The nanobody covered a largely helical surface on its target, a bacterial four helix bundle protein, where exposed hydrophobic side chains lay among charged and polar ones.

Target sequence: MAQYEHLPIYKLTYDLLIRTMTATKDFPREYKYTLGQKMKDEIIELVVLIYKANSAVDKEQHIAMILERVQVIQLLMRLSHDMKILTRKHYAAIAEMTDSLARQAQGWQKSSGKRKPERDQVAANSGA

Starting nanobody sequence: QVQLQQSGGGLVQAGGSLRLSCAASGRTSRILAMGWFRQAPGKEREFVGGIVLKLNLITYADSVRGRFTISRDDAKATVYLQMNSLKPEDTAVYYCATLQRISGSPRFQFERIWGQGTQVTVSS

Predicted starting complex, target first:
Amino acid sequence: MAQYEHLPIYKLTYDLLIRTMTATKDFPREYKYTLGQKMKDEIIELVVLIYKANSAVDKEQHIAMILERVQVIQLLMRLSHDMKILTRKHYAAIAEMTDSLARQAQGWQKSSGKRKPERDQVAANSGA
Amino acid sequence: QVQLQQSGGGLVQAGGSLRLSCAASGRTSRILAMGWFRQAPGKEREFVGGIVLKLNLITYADSVRGRFTISRDDAKATVYLQMNSLKPEDTAVYYCATLQRISGSPRFQFERIWGQGTQVTVSS
């Protein structure tokens, strides 16, 4: 079977895609094929990464990419809301879902038995 | 922590052109998006155009599409707004803005930093 389909993170990501399709349906045409399309593409990438992480022996890089993609999605959602093309109601729902998704990915990262290079990673991310 | 310095602007006749610059300094590696907003007298600040840097995704408000162009110079941490075919309706104070990730936040939240603003006046 597709073991990843019963993971909470997969179910949440699928629900996020459906919600985003609904929210972007109302976008003005000039934003639908830029911001709207990009949001959906990024969430589809999350689905692919969840599949890869579940199938991989070494999950660490795939889960790190999941966390990166969630940040991109959050950025696009915030931008859309600031531009007043994503309603406050849709933005609030999507923000809650992406926050939960990030927490689940972080939990998955820990439960995969990974030991730190997290100190070096945090320093690199913060040390620009 | 990030600071924005705007330059450009001024008075120009309808049909003319201006180029605005927005140079970022400080911890610029945290900047995720940069863009332009404008505010005409008595009106709310409105989006003009912006770029999501990692994706090179550029988006324009419908009112400026085809007339305004955004470009970037990553070495200088600078974004440009080329404004062509200017109309009196484009008269406003133009603000550069960024979105950047708040470091150490327990949630993925973004901070917006504004430039000081520059006046663009388009005469008939």

Residues were numbered sequentially along each chain, without an antibody numbering scheme. All structures and effects on binding described here were computed, and none was measured in the laboratory. Each trial made one change to the best design so far and was compared with that design.

In trial 1, F110W sharply decreased predicted affinity. The binder's Phe110, in CDR3, had rested against Gln74, Leu75 and Arg78 on the target. With tryptophan there, the binder could not be placed reliably, which suggested that the site had little room for a larger ring.

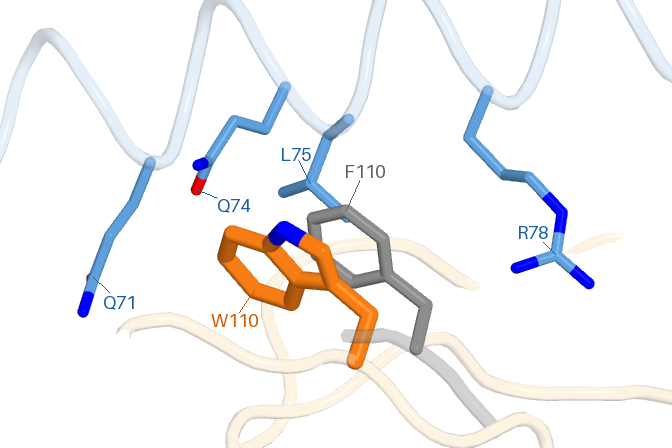
F110W beside target Gln71, Gln74, Leu75 and Arg78, with the old side chain in gray, the new one in orange and target residues in blue. Only one of the repeated predictions is pictured each time, with dashes for its possible hydrogen bonds; the text goes by what most predictions agree on, which may be fewer bonds.

L55S, in trial 2, was computed to be highly unfavorable. Leu55 in CDR2 had touched the target's Lys38, Val72 and Leu76, and the serine variant had no dependable binding position. A small polar side chain probably left this hydrophobic patch poorly covered.

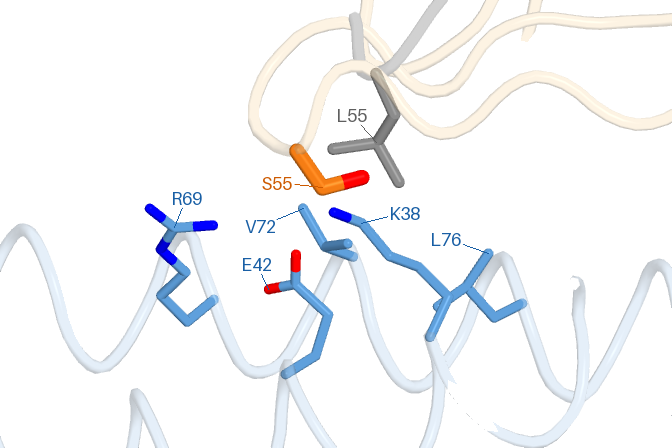
L55S with target Lys38, Glu42, Arg69, Val72 and Leu76.

Trial 3, K54S, left predicted affinity about the same, and lysine was retained. Lys54 in CDR2 had formed a salt bridge with the target's Glu68, whereas serine made no lasting contact. The binder's Phe108 also lost touch with target Ala102. The salt bridge apparently added little, as is common for charge pairs exposed to water.

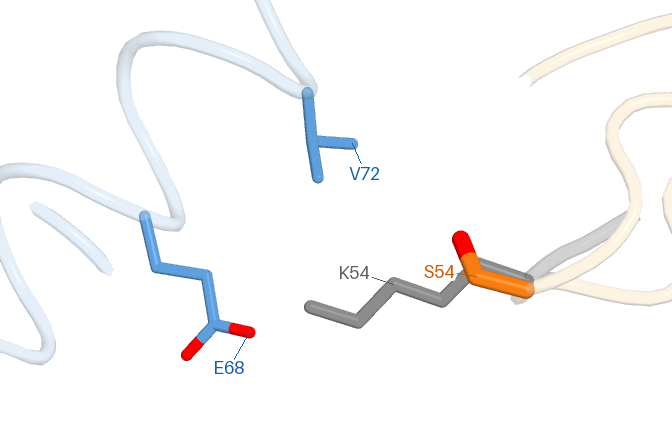
K54S with target Glu68 and Val72.

With L57I in trial 4, the design was expected to be a much weaker binder. Leu57 in CDR2 had lain against the target's Thr34 and Lys38, but isoleucine left the binding geometry uncertain. Since these side chains are equal in size and similarly hydrophobic, shape was the likely problem: isoleucine branches closer to the backbone.

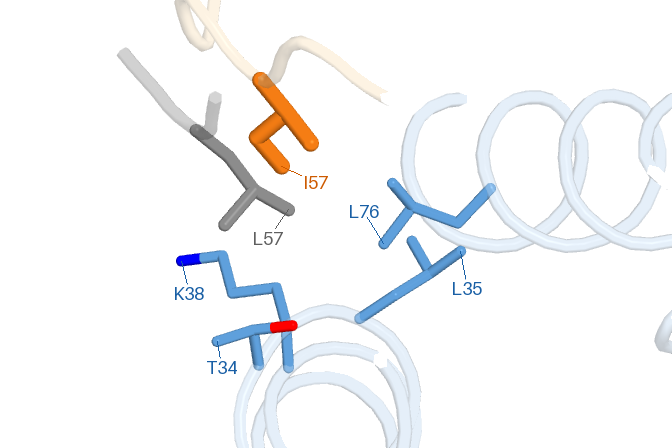
L57I with target Thr34, Leu35, Lys38 and Leu76.

Predicted affinity decreased steeply with R112N in trial 5. Arg112 in CDR3 had touched the target's Asp82 and made a salt bridge with it, despite the like charge of target Arg78 nearby. The asparagine variant did not settle into a clear position, plausibly because this shorter, neutral side chain could not replace the charge pair.

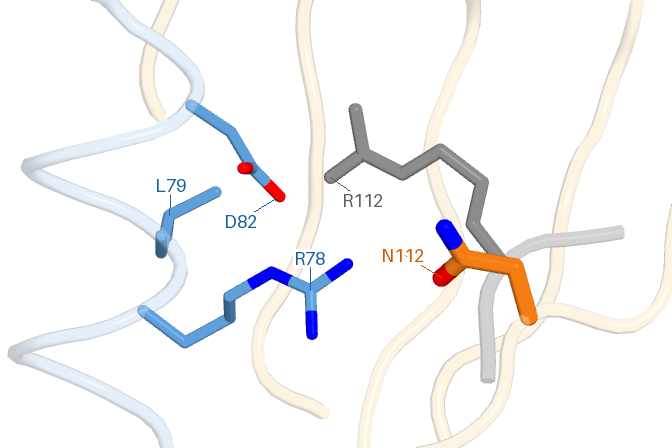
R112N with target Arg78, Leu79 and Asp82.

Trial 6 introduced L55F, which was computed to be unfavorable, though less so than serine. No reliable arrangement replaced leucine's contacts with the target's Lys38, Val72 and Leu76. Phenylalanine kept the position hydrophobic, but its broad, flat ring may have fitted the patch poorly.

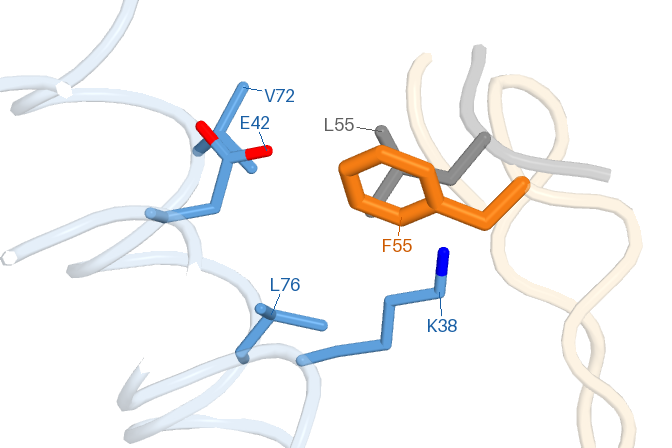
L55F with target Lys38, Glu42, Val72 and Leu76.

F108M made no clear difference to predicted affinity in trial 7 and was not carried forward. Phe108 in CDR3 had contacted the target's Val70, Gln71, Gln74 and Ala102. Methionine stayed next to Gln74 but otherwise met Tyr91 and Ala95, so this area seemed able to accommodate a hydrophobic side chain in more than one way.

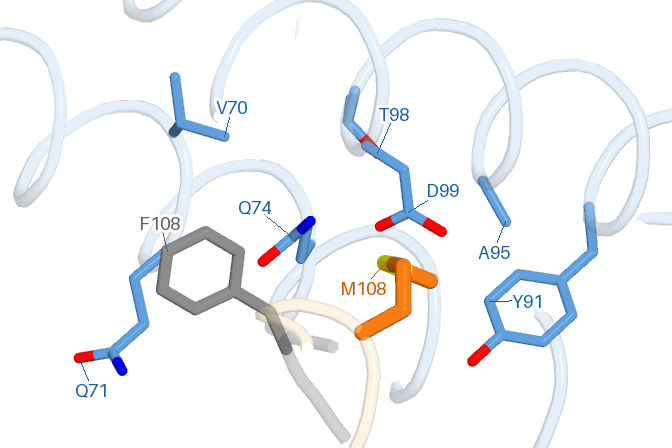
F108M with target Val70, Gln71, Gln74, Tyr91, Ala95, Thr98 and Asp99.

In trial 8, L55M gave what was expected to be a weaker binder. Leucine's fit against the target's Lys38, Val72 and Leu76 gave way to an ill-defined complex. Methionine is hydrophobic but unbranched and flexible, a further hint that shape mattered at this position.

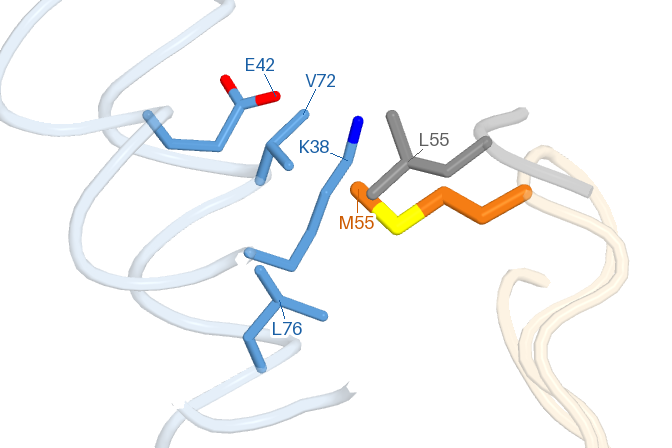
L55M with target Lys38, Glu42, Val72 and Leu76.

L32I, in trial 9, brought a large decrease in predicted affinity. Leu32 in CDR1 had leaned on the target's Leu75, and with isoleucine the binder's placement became doubtful. Branching next to the backbone may have crowded the loop or its approach to the target helix.

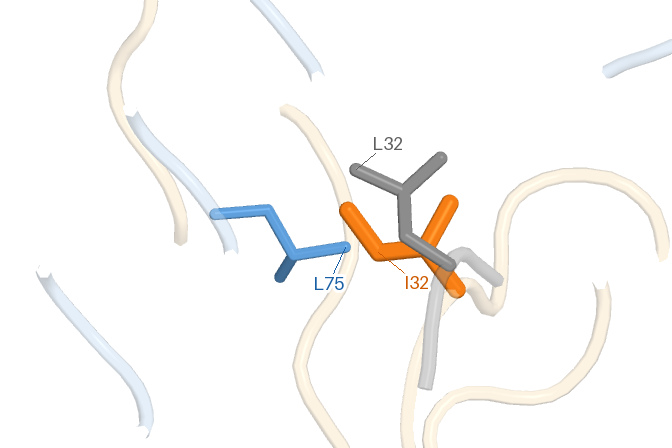
L32I with target Leu75.

For trial 10, R112D was computed to be strongly unfavorable. The binder lost the arginine that had paired with the target's Asp82, and no trustworthy complex emerged. Aspartate would be expected to repel Asp82, and any attraction to target Arg78 apparently did not compensate.

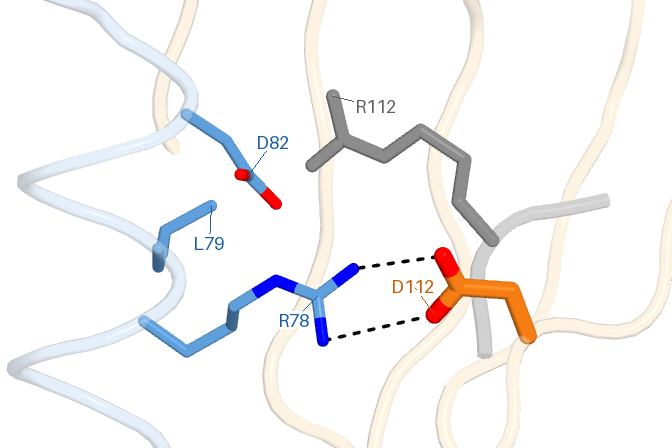
R112D with target Arg78, Leu79 and Asp82.

Predicted affinity was essentially unchanged by S29E in trial 11, so serine stayed. Neither residue at this CDR1 position made a steady contact with the target, which probably explained why the added charge mattered so little.

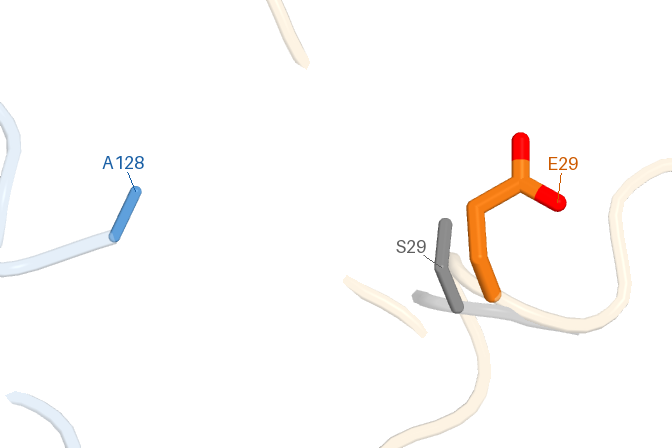
S29E with target Ala128.

Trial 12, K54H, decreased predicted affinity. Lysine's salt bridge with the target's Glu68 was gone, and the binder's position was no longer well defined. Because serine had been tolerated here, the bulky, rigid histidine ring was a likelier cause than the missing charge alone.

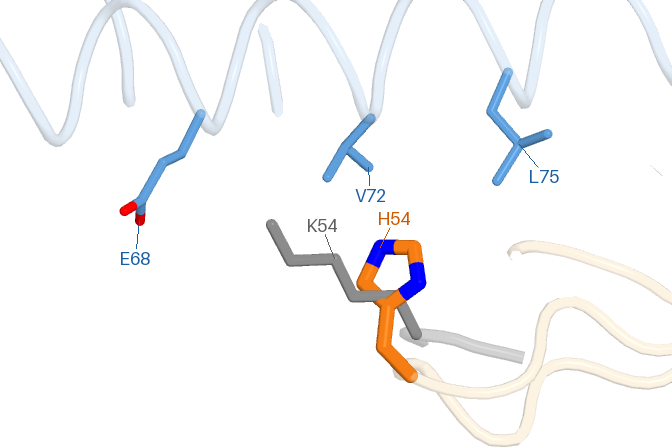
K54H with target Glu68, Val72 and Leu75.

L57S was expected to make a far weaker binder in trial 13. Serine removed most of the hydrocarbon that leucine had set against the target's Thr34 and Lys38, and no convincing binding mode remained. The position appeared to need nonpolar bulk as well as a suitable shape.

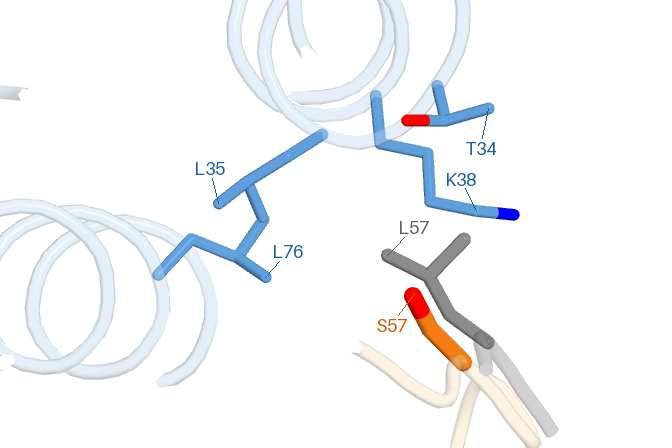
L57S with target Thr34, Leu35, Lys38 and Leu76.

In trial 14, L57F increased predicted affinity and became part of the best design so far. Where leucine had met the target's Thr34 and Lys38, phenylalanine kept Lys38 and reached Leu35 and Leu76. Elsewhere, the binder's framework Phe47 gained contact with target Leu79, while its Leu55 moved off target Lys38. The ring probably filled a hydrophobic space between helices that the smaller side chains could not span.

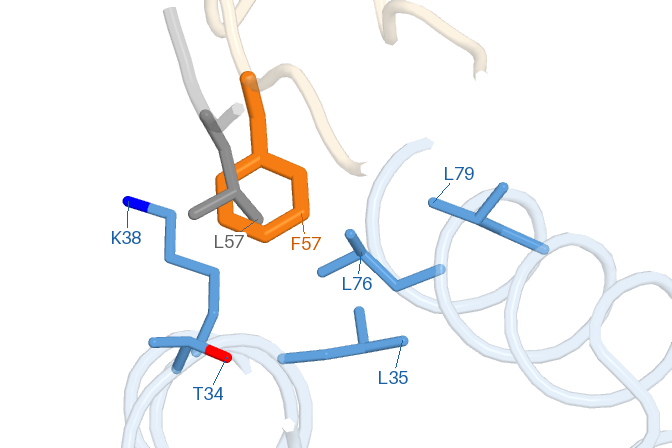
L57F with target Thr34, Leu35, Lys38, Leu76 and Leu79.

L55I, added to the Phe57 design in trial 15, was computed to be highly favorable and was also kept. In that design, Leu55 had touched the target's Glu42, Val72 and Leu76, while isoleucine held only Val72. These contacts did not explain the gain. A compact, branched side chain may have suited the loop beside the new ring, although the other replacements at this position had been tried only alongside Leu57.

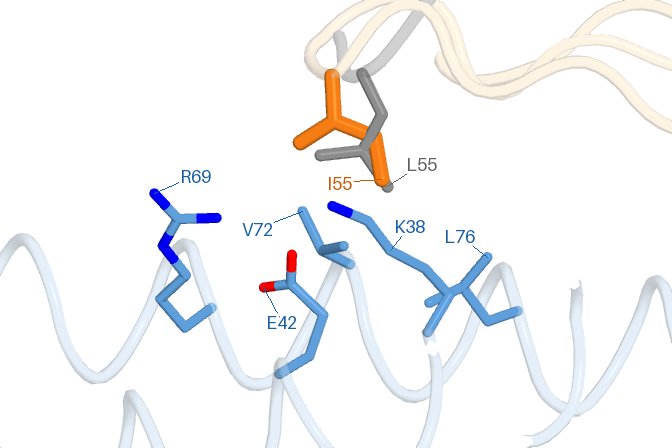
L55I with target Lys38, Glu42, Arg69, Val72 and Leu76.

Trial 16 placed F110W in the design carrying L57F+L55I, and predicted affinity decreased greatly. Phe110 had been lying against the target's Gln74 and Leu75, but tryptophan kept only Gln74, and the binder shifted. Its Lys54 lost close packing with target Glu68, and its Phe57 lost contact with target Leu79. As in the starting design, the larger ring seemed not to fit, here disturbing CDR2 contacts as well.

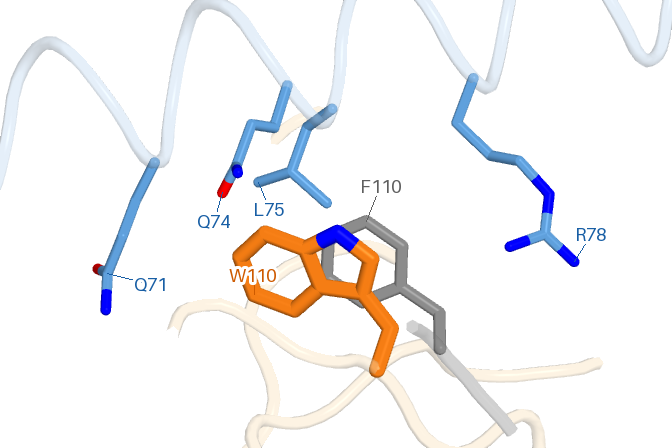
F110W with target Gln71, Gln74, Leu75 and Arg78.

With L32G in trial 17, the design was expected to be a stronger binder, and the change was carried forward. Leu32 had contacted the target's Gln71 and Leu75, whereas glycine only grazed Leu75. In CDR2, Lys54 gained contact with target Val72, Ile55 with target Lys38, and Phe57 with target Thr34, although Phe57 left target Leu79. Removing the side chain may have let CDR2 seat more closely, consistent with the crowding suspected for isoleucine at position 32.

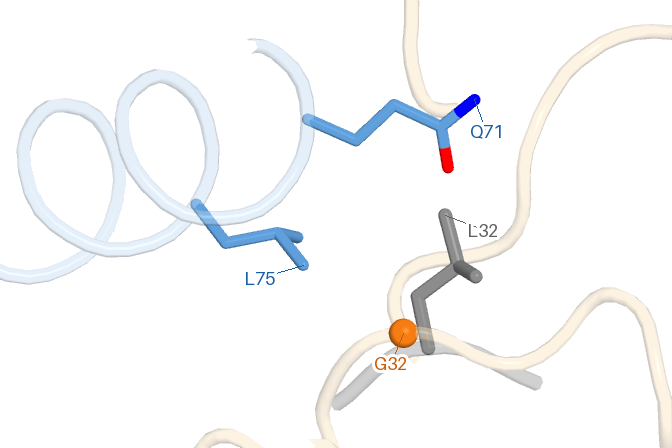
L32G with target Gln71 and Leu75.

K54H, made on the Gly32 design in trial 18, was computed to be unfavorable. Lysine had formed a salt bridge with the target's Glu68 and touched Val72. Histidine lay against both and hydrogen bonded to Glu68, but the binder's Ile55 lost contact with target Lys38. The ring may have displaced its neighbor, a cost that the hydrogen bond did not offset.

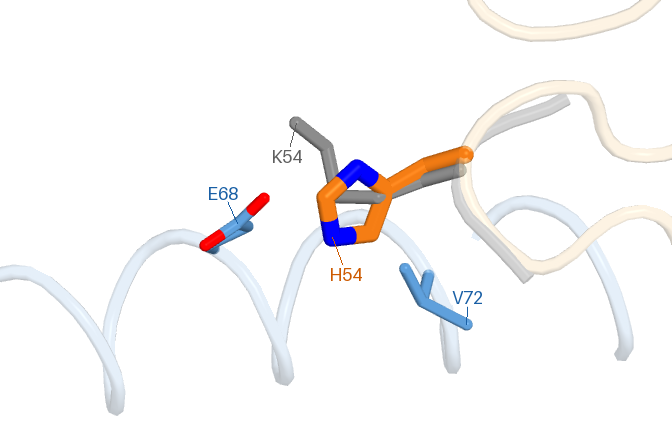
K54H with target Glu68 and Val72.

The best design overall carried L32G+L55I+L57F. It was expected to be a much stronger binder than the starting nanobody, and its interface was modelled with confidence.

Final nanobody sequence: QVQLQQSGGGLVQAGGSLRLSCAASGRTSRIGAMGWFRQAPGKEREFVGGIVLKINFITYADSVRGRFTISRDDAKATVYLQMNSLKPEDTAVYYCATLQRISGSPRFQFERIWGQGTQVTVSS

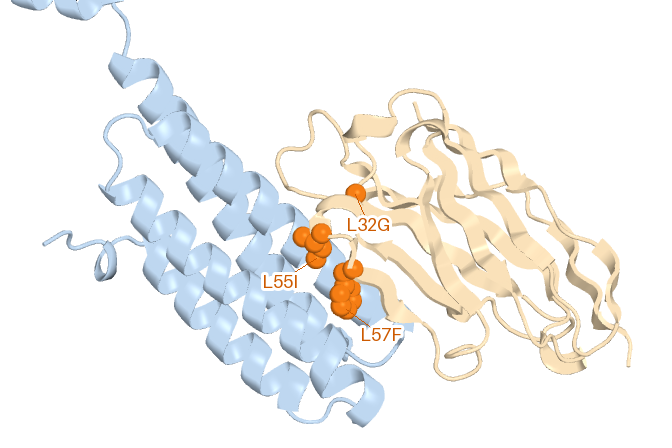
The whole final complex, with the target in pale blue, the binder in pale orange and side chains that differ from the start as orange spheres.

For this target, the predictions favored closely fitted hydrophobic side chains in CDR2: an aromatic Phe57 against the target's Thr34, Leu35, Lys38 and Leu76, and a compact, branched Ile55 against its Lys38, Val72 and Leu76. In CDR3, they favored Phe110 over the target's Gln71, Gln74 and Leu75, and a positively charged Arg112 paired with target Asp82. In CDR1, glycine was preferred at position 32. The binder's framework also contributed contacts, with Phe47 on target Leu79 and Met83, and Tyr60, Asp62 and Arg65 hydrogen bonding to target Tyr31, but these positions were never varied.

The binder tolerated glutamate at 29, serine at 54 and methionine at 108 without predicted benefit. The predictions argued against isoleucine at 32, histidine at 54, serine, methionine or phenylalanine at 55, serine or isoleucine at 57, tryptophan at 110, and asparagine or aspartate at 112. Isoleucine was favored at 55 yet disfavored at 32 and 57, so the modelled surface called for a particular shape at each site, beyond hydrophobicity alone.